The starting design is an 81-residue helical minibinder that lays its second and third helices against a bacterial DUF4878 domain-containing protein. All structures and outcomes here are model predictions, and experiments might show different effects on binding.

Target sequence: MRIDQRALIIIAITLMPFGCSSKKEIKESPAKPVAREFLQAVSQSDIDAAWNMVNPAQKKMLTIERFKAACKRLLKKVNLDQPTVQIKACTDKDGRAIAHAALVKGSKRFRIDIELWYQNENWVVHLGRDFF

Starting binder sequence: SEAERLLREGERLLRRLIREREAGASPERLERLFTRIYQIMQDIKDLLDEEGEDDEELRRRYRRLFERHDEQFTKFEERLQ

The predicted pose of the binder on its target:
């Protein structure tokens, strides 16, 4: 008998855990990575990257210079040096999404919600109260 | 104050925007009104932050103006899709 039963056990274990973990129906929106990328760009002061994710309809009414100023005001309020981004939940309905996020540094955190709109086959950030 | 004057103008323009939307104004006309109010809101914010304004009533009126403008803007954008 040259069949390696250890290899068969490993394959069976691997297949079984994946099947059991699929019982949870958590619907995560494709807007979630956009919200993460936006907050990462803002927190790193990469204004151009963040600006490129903003709802184009808002960009008709807002200049990049005023957006930069709004980001600076937000970062001063957050008051965390190079925080990491956590997205706690992001669900969508009817082309709108809200990402419930936090900026985290050590034991400190700043909670922020990011609204996103689905436009032209893309999710974009709709700037809300934290940027006004 | 200058911030309060601008707030009254923003509130007036928002009422005008709602009336003109209900009257069937062109998308181009409504977009100009949205933009004017947006610029006024940014000017108010700059004044409130520059002066360190502690007037809670003024800040509440500003937040309400933003929320009402954003609600109307959302309805406007939905109809363009």
């Amino acid at each position: 008998m040259r069949i390696d039963q250890r290899a068969l056990i490993i394959i069976a274990i691997t297949l079984m855990p994946f099947g059991c973990s699929s019982k949870k129906e958590i619907k995560e929106s494709p807007a979630k990575p956009v919200a993460r990328e936006f907050l990462q760009a803002v927190s790193q002061s990469d204004i151009d990257a963040a600006w490129n994710m903003v709802n184009p309809a808002q960009k008709k009414m807002l200049t990049i210079e005023r957006f930069k100023a709004a980001c600076k005001r937000l970062l001063k309020k957050v008051n965390l040096d190079q925080p990491t981004v956590q997205i706690k939940a992001c669900t969508d309905k009817d082309g709108r999404a809200i990402a419930h996020a936090a900026l985290v540094k050590g034991s400190k955190r700043f909670r922020i919600d990011i609204e996103l709109w689905y436009q032209n086959e893309n999710w974009v950030v709709h700037l809300g109260r934290d940027f006004f | 104050s200058e911030a309060e004057r601008l707030l009254r103008e923003g509130e007036r323009l928002l009422r005008r925007l709602i009336r003109e939307r209900e009257a069937g104004a062109s998308p181009e006309r409504l977009e100009r009104l949205f933009t004017r109010i947006y610029q006024i809101m940014q000017d108010i914010k700059d004044l409130l932050d520059e002066e360190g304004e502690d007037d809670e009533e003024l800040r509440r009126r500003y937040r309400r103006l933003f929320e009402r403008h954003d609600e109307q803007f959302t309805k406007f954008e939905e109809r363009l899709q």

From binder helix 2, Tyr38 rests on the target's Met61, Leu62 and Phe132, while several aspartates pair with its Arg66 and Arg73. From helix 3, Phe66 also meets the target's Phe132, and Phe73 sits among its Ala57, Met61, Trp117 and His126. Every change is in the binder, and each mutant is built from and compared with the running best.

What does D70R do to an aspartate that hydrogen-bonds to the target's His126 and lies near its Glu115? The mutant underperforms badly in silico, and the binder can no longer be placed reliably. A positive charge might seem to suit Glu115, but arginine probably sacrifices the histidine bond and is too long for the space.

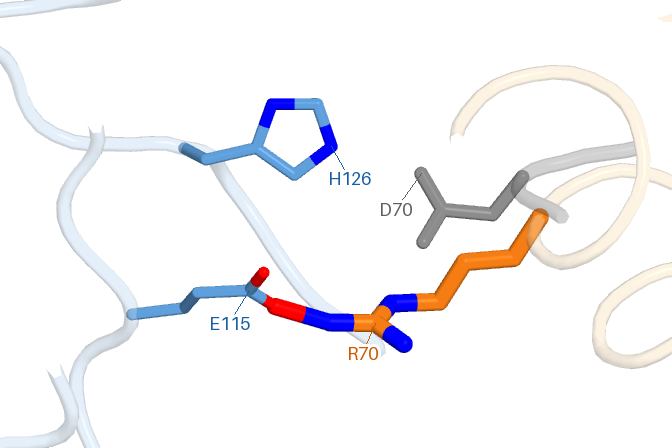
D70R beside target Glu115 and His126, with the old side chain gray, the new one orange and target residues blue. The close-ups each come from a single predicted structure, whose polar contacts are dashed; the text goes by what most predictions agree on, which may be fewer bonds.

Binder Glu77 lies against the target's Ala57 and Trp117, so what happens when E77D shortens it? The change is predicted to be deleterious. Aspartate keeps Trp117 and gains a salt bridge to target Arg96 and a hydrogen bond to target Gln119, but loses Ala57. The new polar contacts apparently do not repay the lost packing.

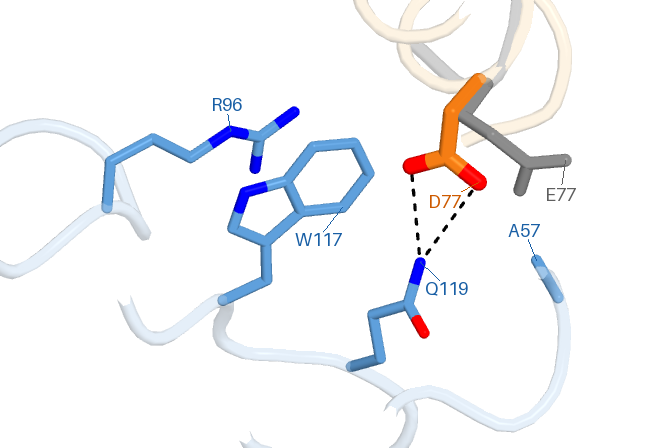
E77D with target Ala57, Arg96, Trp117 and Gln119.

And if E77Q removes the charge from that same glutamate? This mutant outperforms the starting design in silico and becomes the running best. Glutamine still reaches target Ala57 and Trp117, and a neutral amide probably costs less than a carboxylate to draw out of water onto this nonpolar patch.

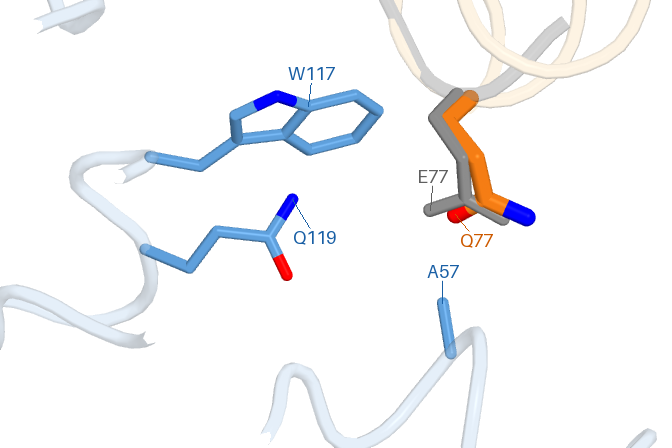
E77Q near target Ala57, Trp117 and Gln119.

How does Q39Y fare on helix 2, where Gln39 hydrogen-bonds through its backbone to target Arg66? It is predicted to destabilize the complex. Tyrosine only grazes the target's Met61, Leu62, Thr63 and Arg66, and the hydrogen bond is gone, suggesting that the ring finds no snug place here.

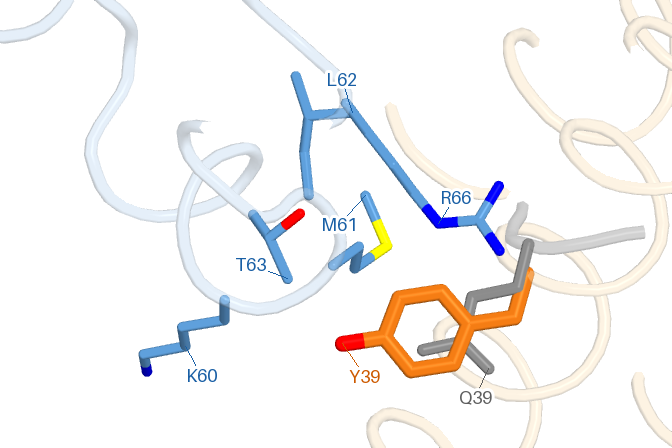
Q39Y facing target Met61, Leu62, Thr63 and Arg66.

What comes of T74V, which swaps a hydroxyl for a methyl on a threonine touching target Trp117? The mutant underperforms in silico. Valine touches the same tryptophan, so the contacts do not explain the loss.

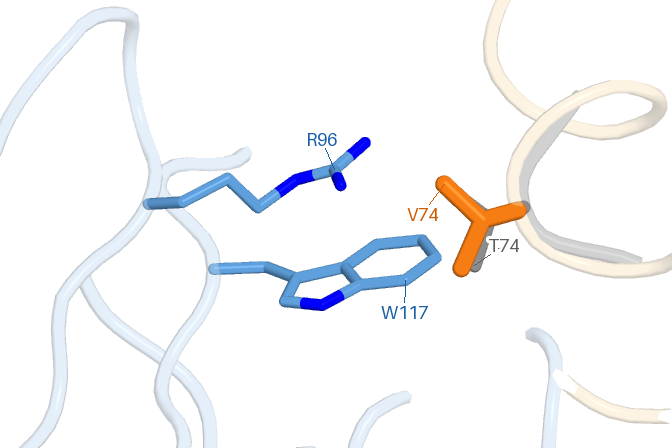
T74V next to target Arg96 and Trp117.

In the running best, Phe73 nestles among the target's Ala57, Gln58, Met61, Trp117 and His126. What if F73Y gives it a hydroxyl? The change is predicted to be strongly deleterious. Tyrosine hydrogen-bonds to the Ala57 backbone and stays on Ala57 and Met61, but leaves the other three residues. Accommodating the hydroxyl probably pulls the ring out of its seat.

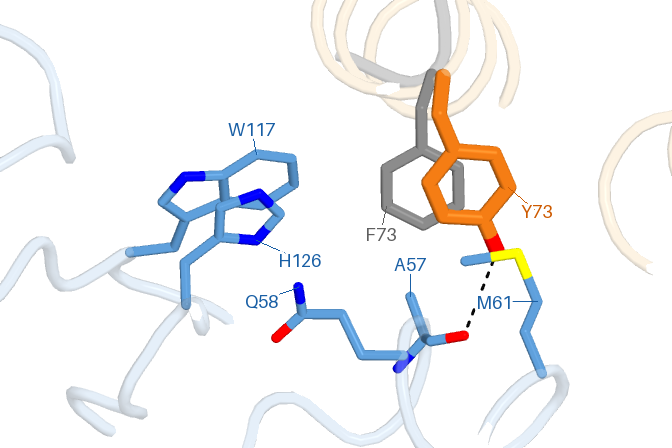
F73Y among target Ala57, Gln58, Met61, Trp117 and His126.

What follows when Y38D replaces the ring resting on target Met61, Leu62 and Phe132? It is predicted to destabilize the complex severely, and no dependable arrangement of the two proteins emerges. A short, charged side chain presumably cannot cover these hydrophobic residues.

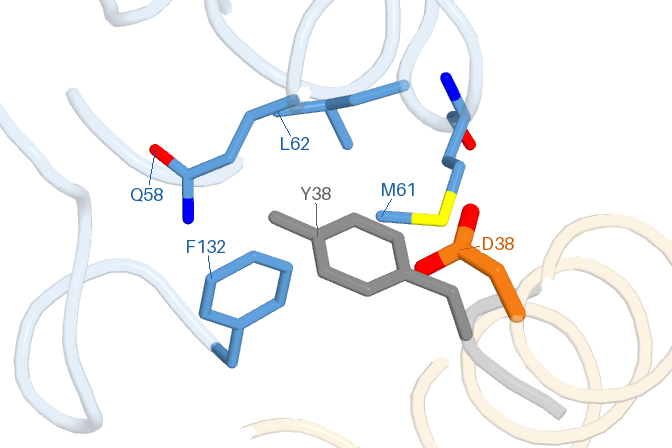
Y38D with target Gln58, Met61, Leu62 and Phe132.

Back at Phe73, whose ring spans from target Met61 to Trp117, how does the smaller side chain of F73S do? The mutant greatly underperforms in silico, and its position on the target becomes uncertain. Serine likely leaves the pocket empty. Together with the tyrosine result, this suggests a site closely matched to phenylalanine.

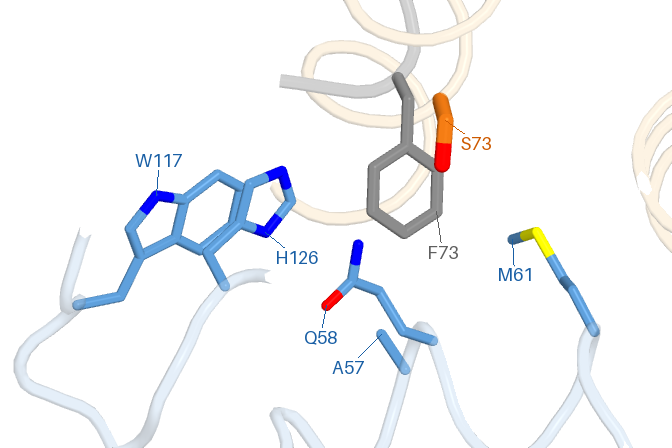
F73S among target Ala57, Gln58, Met61, Trp117 and His126.

Binder Gln42 touches the target's Leu62, Arg66 and Phe132, so what is the effect of Q42R? It is predicted to be highly deleterious. Arginine still meets Arg66 and Phe132 and adds a hydrogen bond to the backbone of target Phe131, but its charge lies close to target Arg66 and Arg73. Repulsion probably outweighs the new bond.

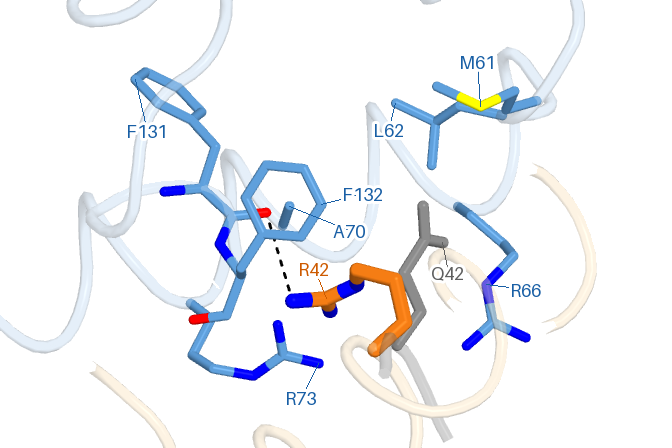
Q42R near target Leu62, Arg66, Arg73, Phe131 and Phe132.

What if Q42L makes that glutamine nonpolar? The change is predicted to stabilize the complex and joins E77Q in the running best. Leucine lies on target Arg66 and Phe132, while binder Gln39 gains hydrogen bonds to Arg66 and the backbone of target Met61. Leucine plausibly suits both the phenyl ring and the hydrocarbon stem of the arginine.

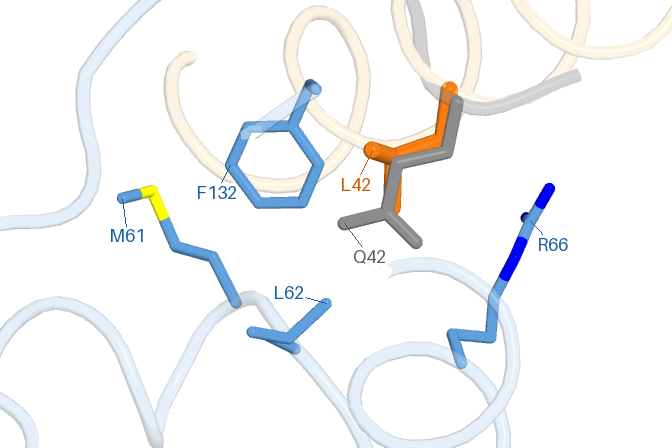
Q42L with target Met61, Leu62, Arg66 and Phe132.

How do F34M, L42F, E67D and Q77R behave together? Beforehand, Phe34 skims target Met61, Leu42 lies on target Arg66 and Phe132, Glu67 pairs with target Arg129, and Gln77 meets target Ala57 and Trp117. The combination underperforms in silico and is dropped. The new residues keep those contacts, and Phe42 adds target Leu62 and Ala70. Other binder residues gain contacts too, but Gln39 loses both hydrogen bonds and Asp46 its salt bridge to target Arg66. These losses may matter, though no single change can be blamed.

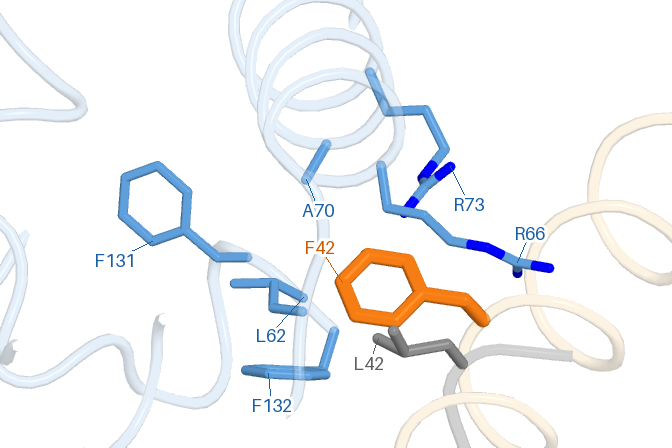
L42F, one of the four changes, with target Leu62, Arg66, Ala70 and Phe132.

What does Q77Y do where glutamine meets target Ala57 and Trp117? It is predicted to be neutral, so glutamine stays. Tyrosine touches the same pair, which suggests that an uncharged side chain of sufficient reach is enough and a ring adds little.

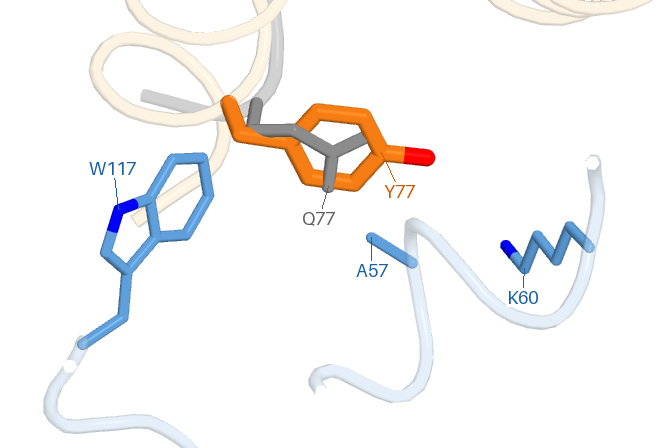
Q77Y near target Ala57, Lys60 and Trp117.

What about L42F alone, replacing the leucine on target Arg66 and Phe132? The mutant roughly matches the running best in silico, and leucine is retained. Phenylalanine also reaches target Leu62, and binder Tyr38, Met41 and Lys45 pick up contacts without a net gain. Either hydrophobic residue seems to serve, so the four-change mutant probably suffered from its other changes or from their combination.

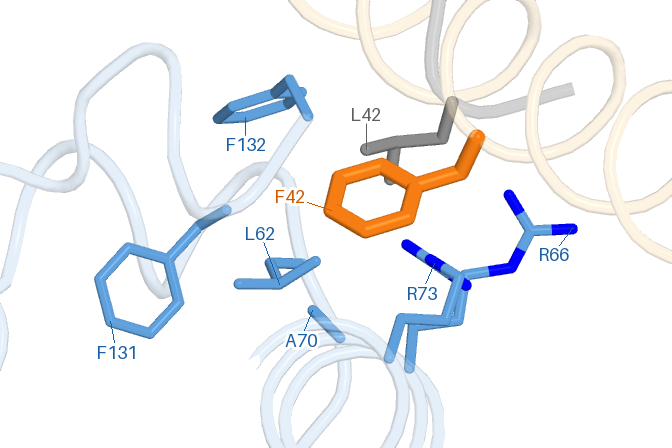
L42F alone, with target Leu62, Arg66, Arg73 and Phe132.

Binder Glu67 forms a salt bridge with target Arg129. What happens when E67R reverses its charge? The predicted effect is neutral, and the change is not kept. Arginine makes no lasting contact with the target. The bridge probably contributes little, as is common for ion pairs exposed to water.

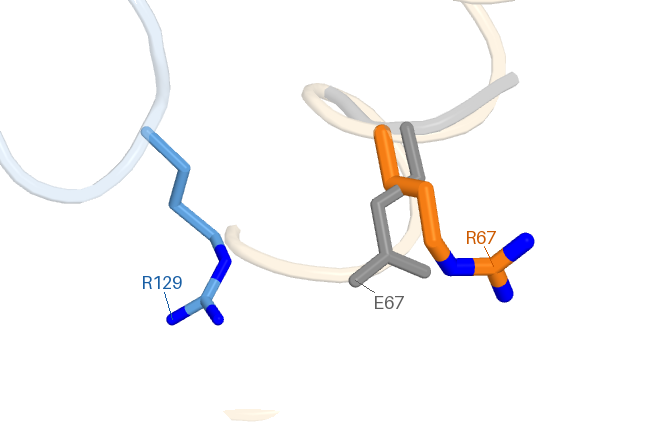
E67R beside target Arg129.

What is the result of combining Q39N, D46V, D70E and T74V? Going in, Gln39 hydrogen-bonds to the target's Met61 backbone and Arg66, Asp46 pairs with target Arg66 and Arg73, Asp70 bonds to target His126, and Thr74 touches target Trp117. The set is predicted to be beneficial, and all four changes enter the running best.

Asn39 keeps both hydrogen bonds and adds one from its backbone to Arg66. Val46 trades the salt bridges for packing against Arg73, Glu70 holds His126 without lying close to target Glu115, and Val74 stays on Trp117. Elsewhere, binder Glu31 and Phe34 settle onto Met61 and Tyr38 bonds to target Gln58, while a few contacts lapse, including that of Gln77 with target Ala57. Reduced repulsion and a closer fit of helix 2 may contribute, but the credit cannot be divided. T74V was predicted to be deleterious alone, so it either acts differently here or is carried by the others.

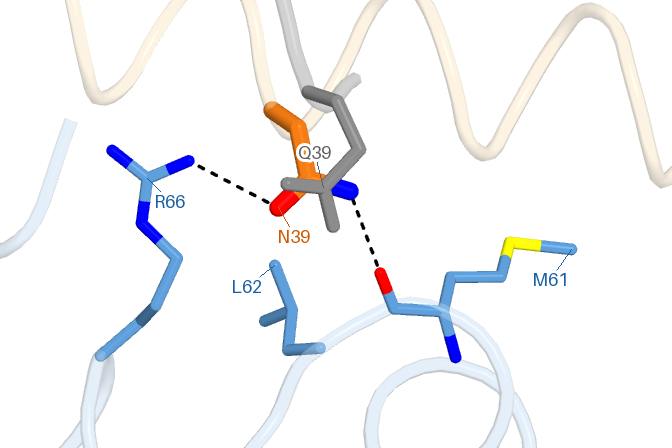
Q39N, one of the four changes, with target Met61, Leu62 and Arg66.

How does E78L fare, given that Glu78 now only brushes target Arg96? It is predicted to leave the stability of the complex about the same and is not adopted. Leucine finds no steady partner, so this position probably lies at the fringe of the interface.

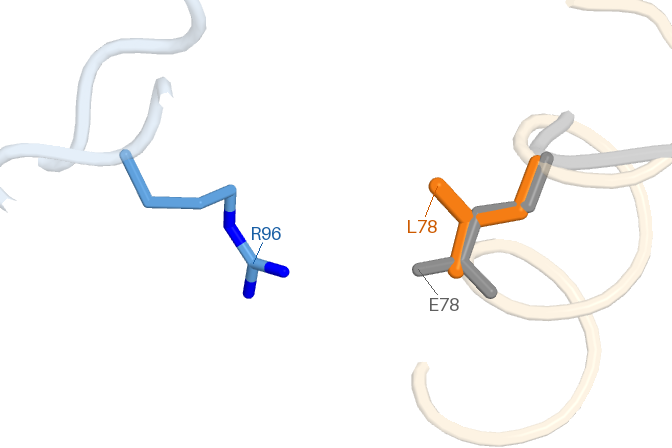
E78L near target Arg96.

Binder Arg63 sits near the like charge of target Arg129, so what does R63N do? The change is predicted to be neutral, and the running best stands. Asparagine lies against Arg129 and hydrogen-bonds to it, and binder Lys45 and Glu50 gain contacts as well. These apparently favorable contacts leave the lack of improvement unexplained.

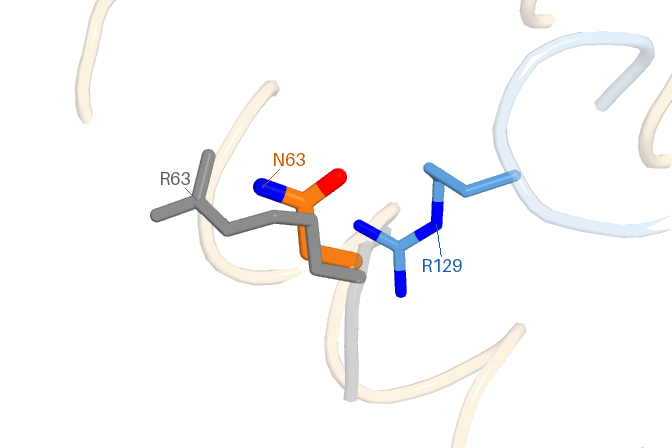
R63N beside target Arg129.

The best design overall carries Q39N, Q42L, D46V, D70E, T74V and E77Q, and it far outperforms the starting design in silico.

Its sequence: SEAERLLREGERLLRRLIREREAGASPERLERLFTRIYNIMLDIKVLLDEEGEDDEELRRRYRRLFERHEEQFVKFQERLQ

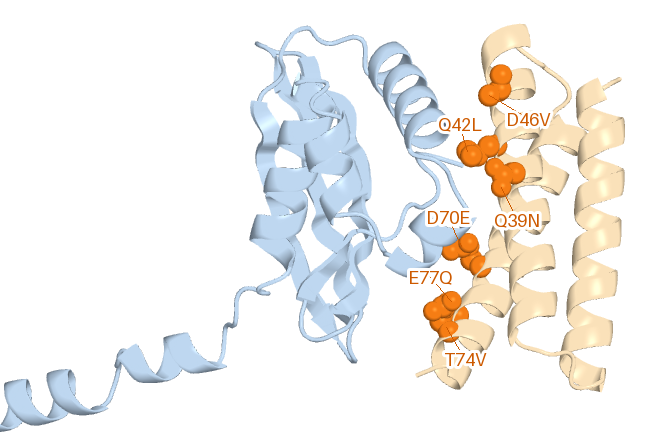
The final complex, with the target pale blue, the binder pale orange and side chains that differ from the start shown as orange spheres.

Against this target, the predictions favor a binder built around two aromatic anchors: Tyr38 over the target's Met61, Leu62 and Phe132, and Phe73 in the pocket bounded by its Ala57, Met61, Trp117 and His126. Around these, they favor leucine or phenylalanine at binder position 42 and an uncharged residue such as glutamine or tyrosine at 77. Position 70 appears to need an acid that can bond to target His126, and position 39 an amide near target Arg66. The valines at 46 and 74 have support only as part of a group, while positions 63, 67 and 78 tolerate the single changes tried.

The predictions argue against small polar residues at either anchor, an extra hydroxyl at 73, tyrosine at 39, aspartate at 77, and arginine at 42 or 70. They also caution against trading established packing for a new hydrogen bond or salt bridge.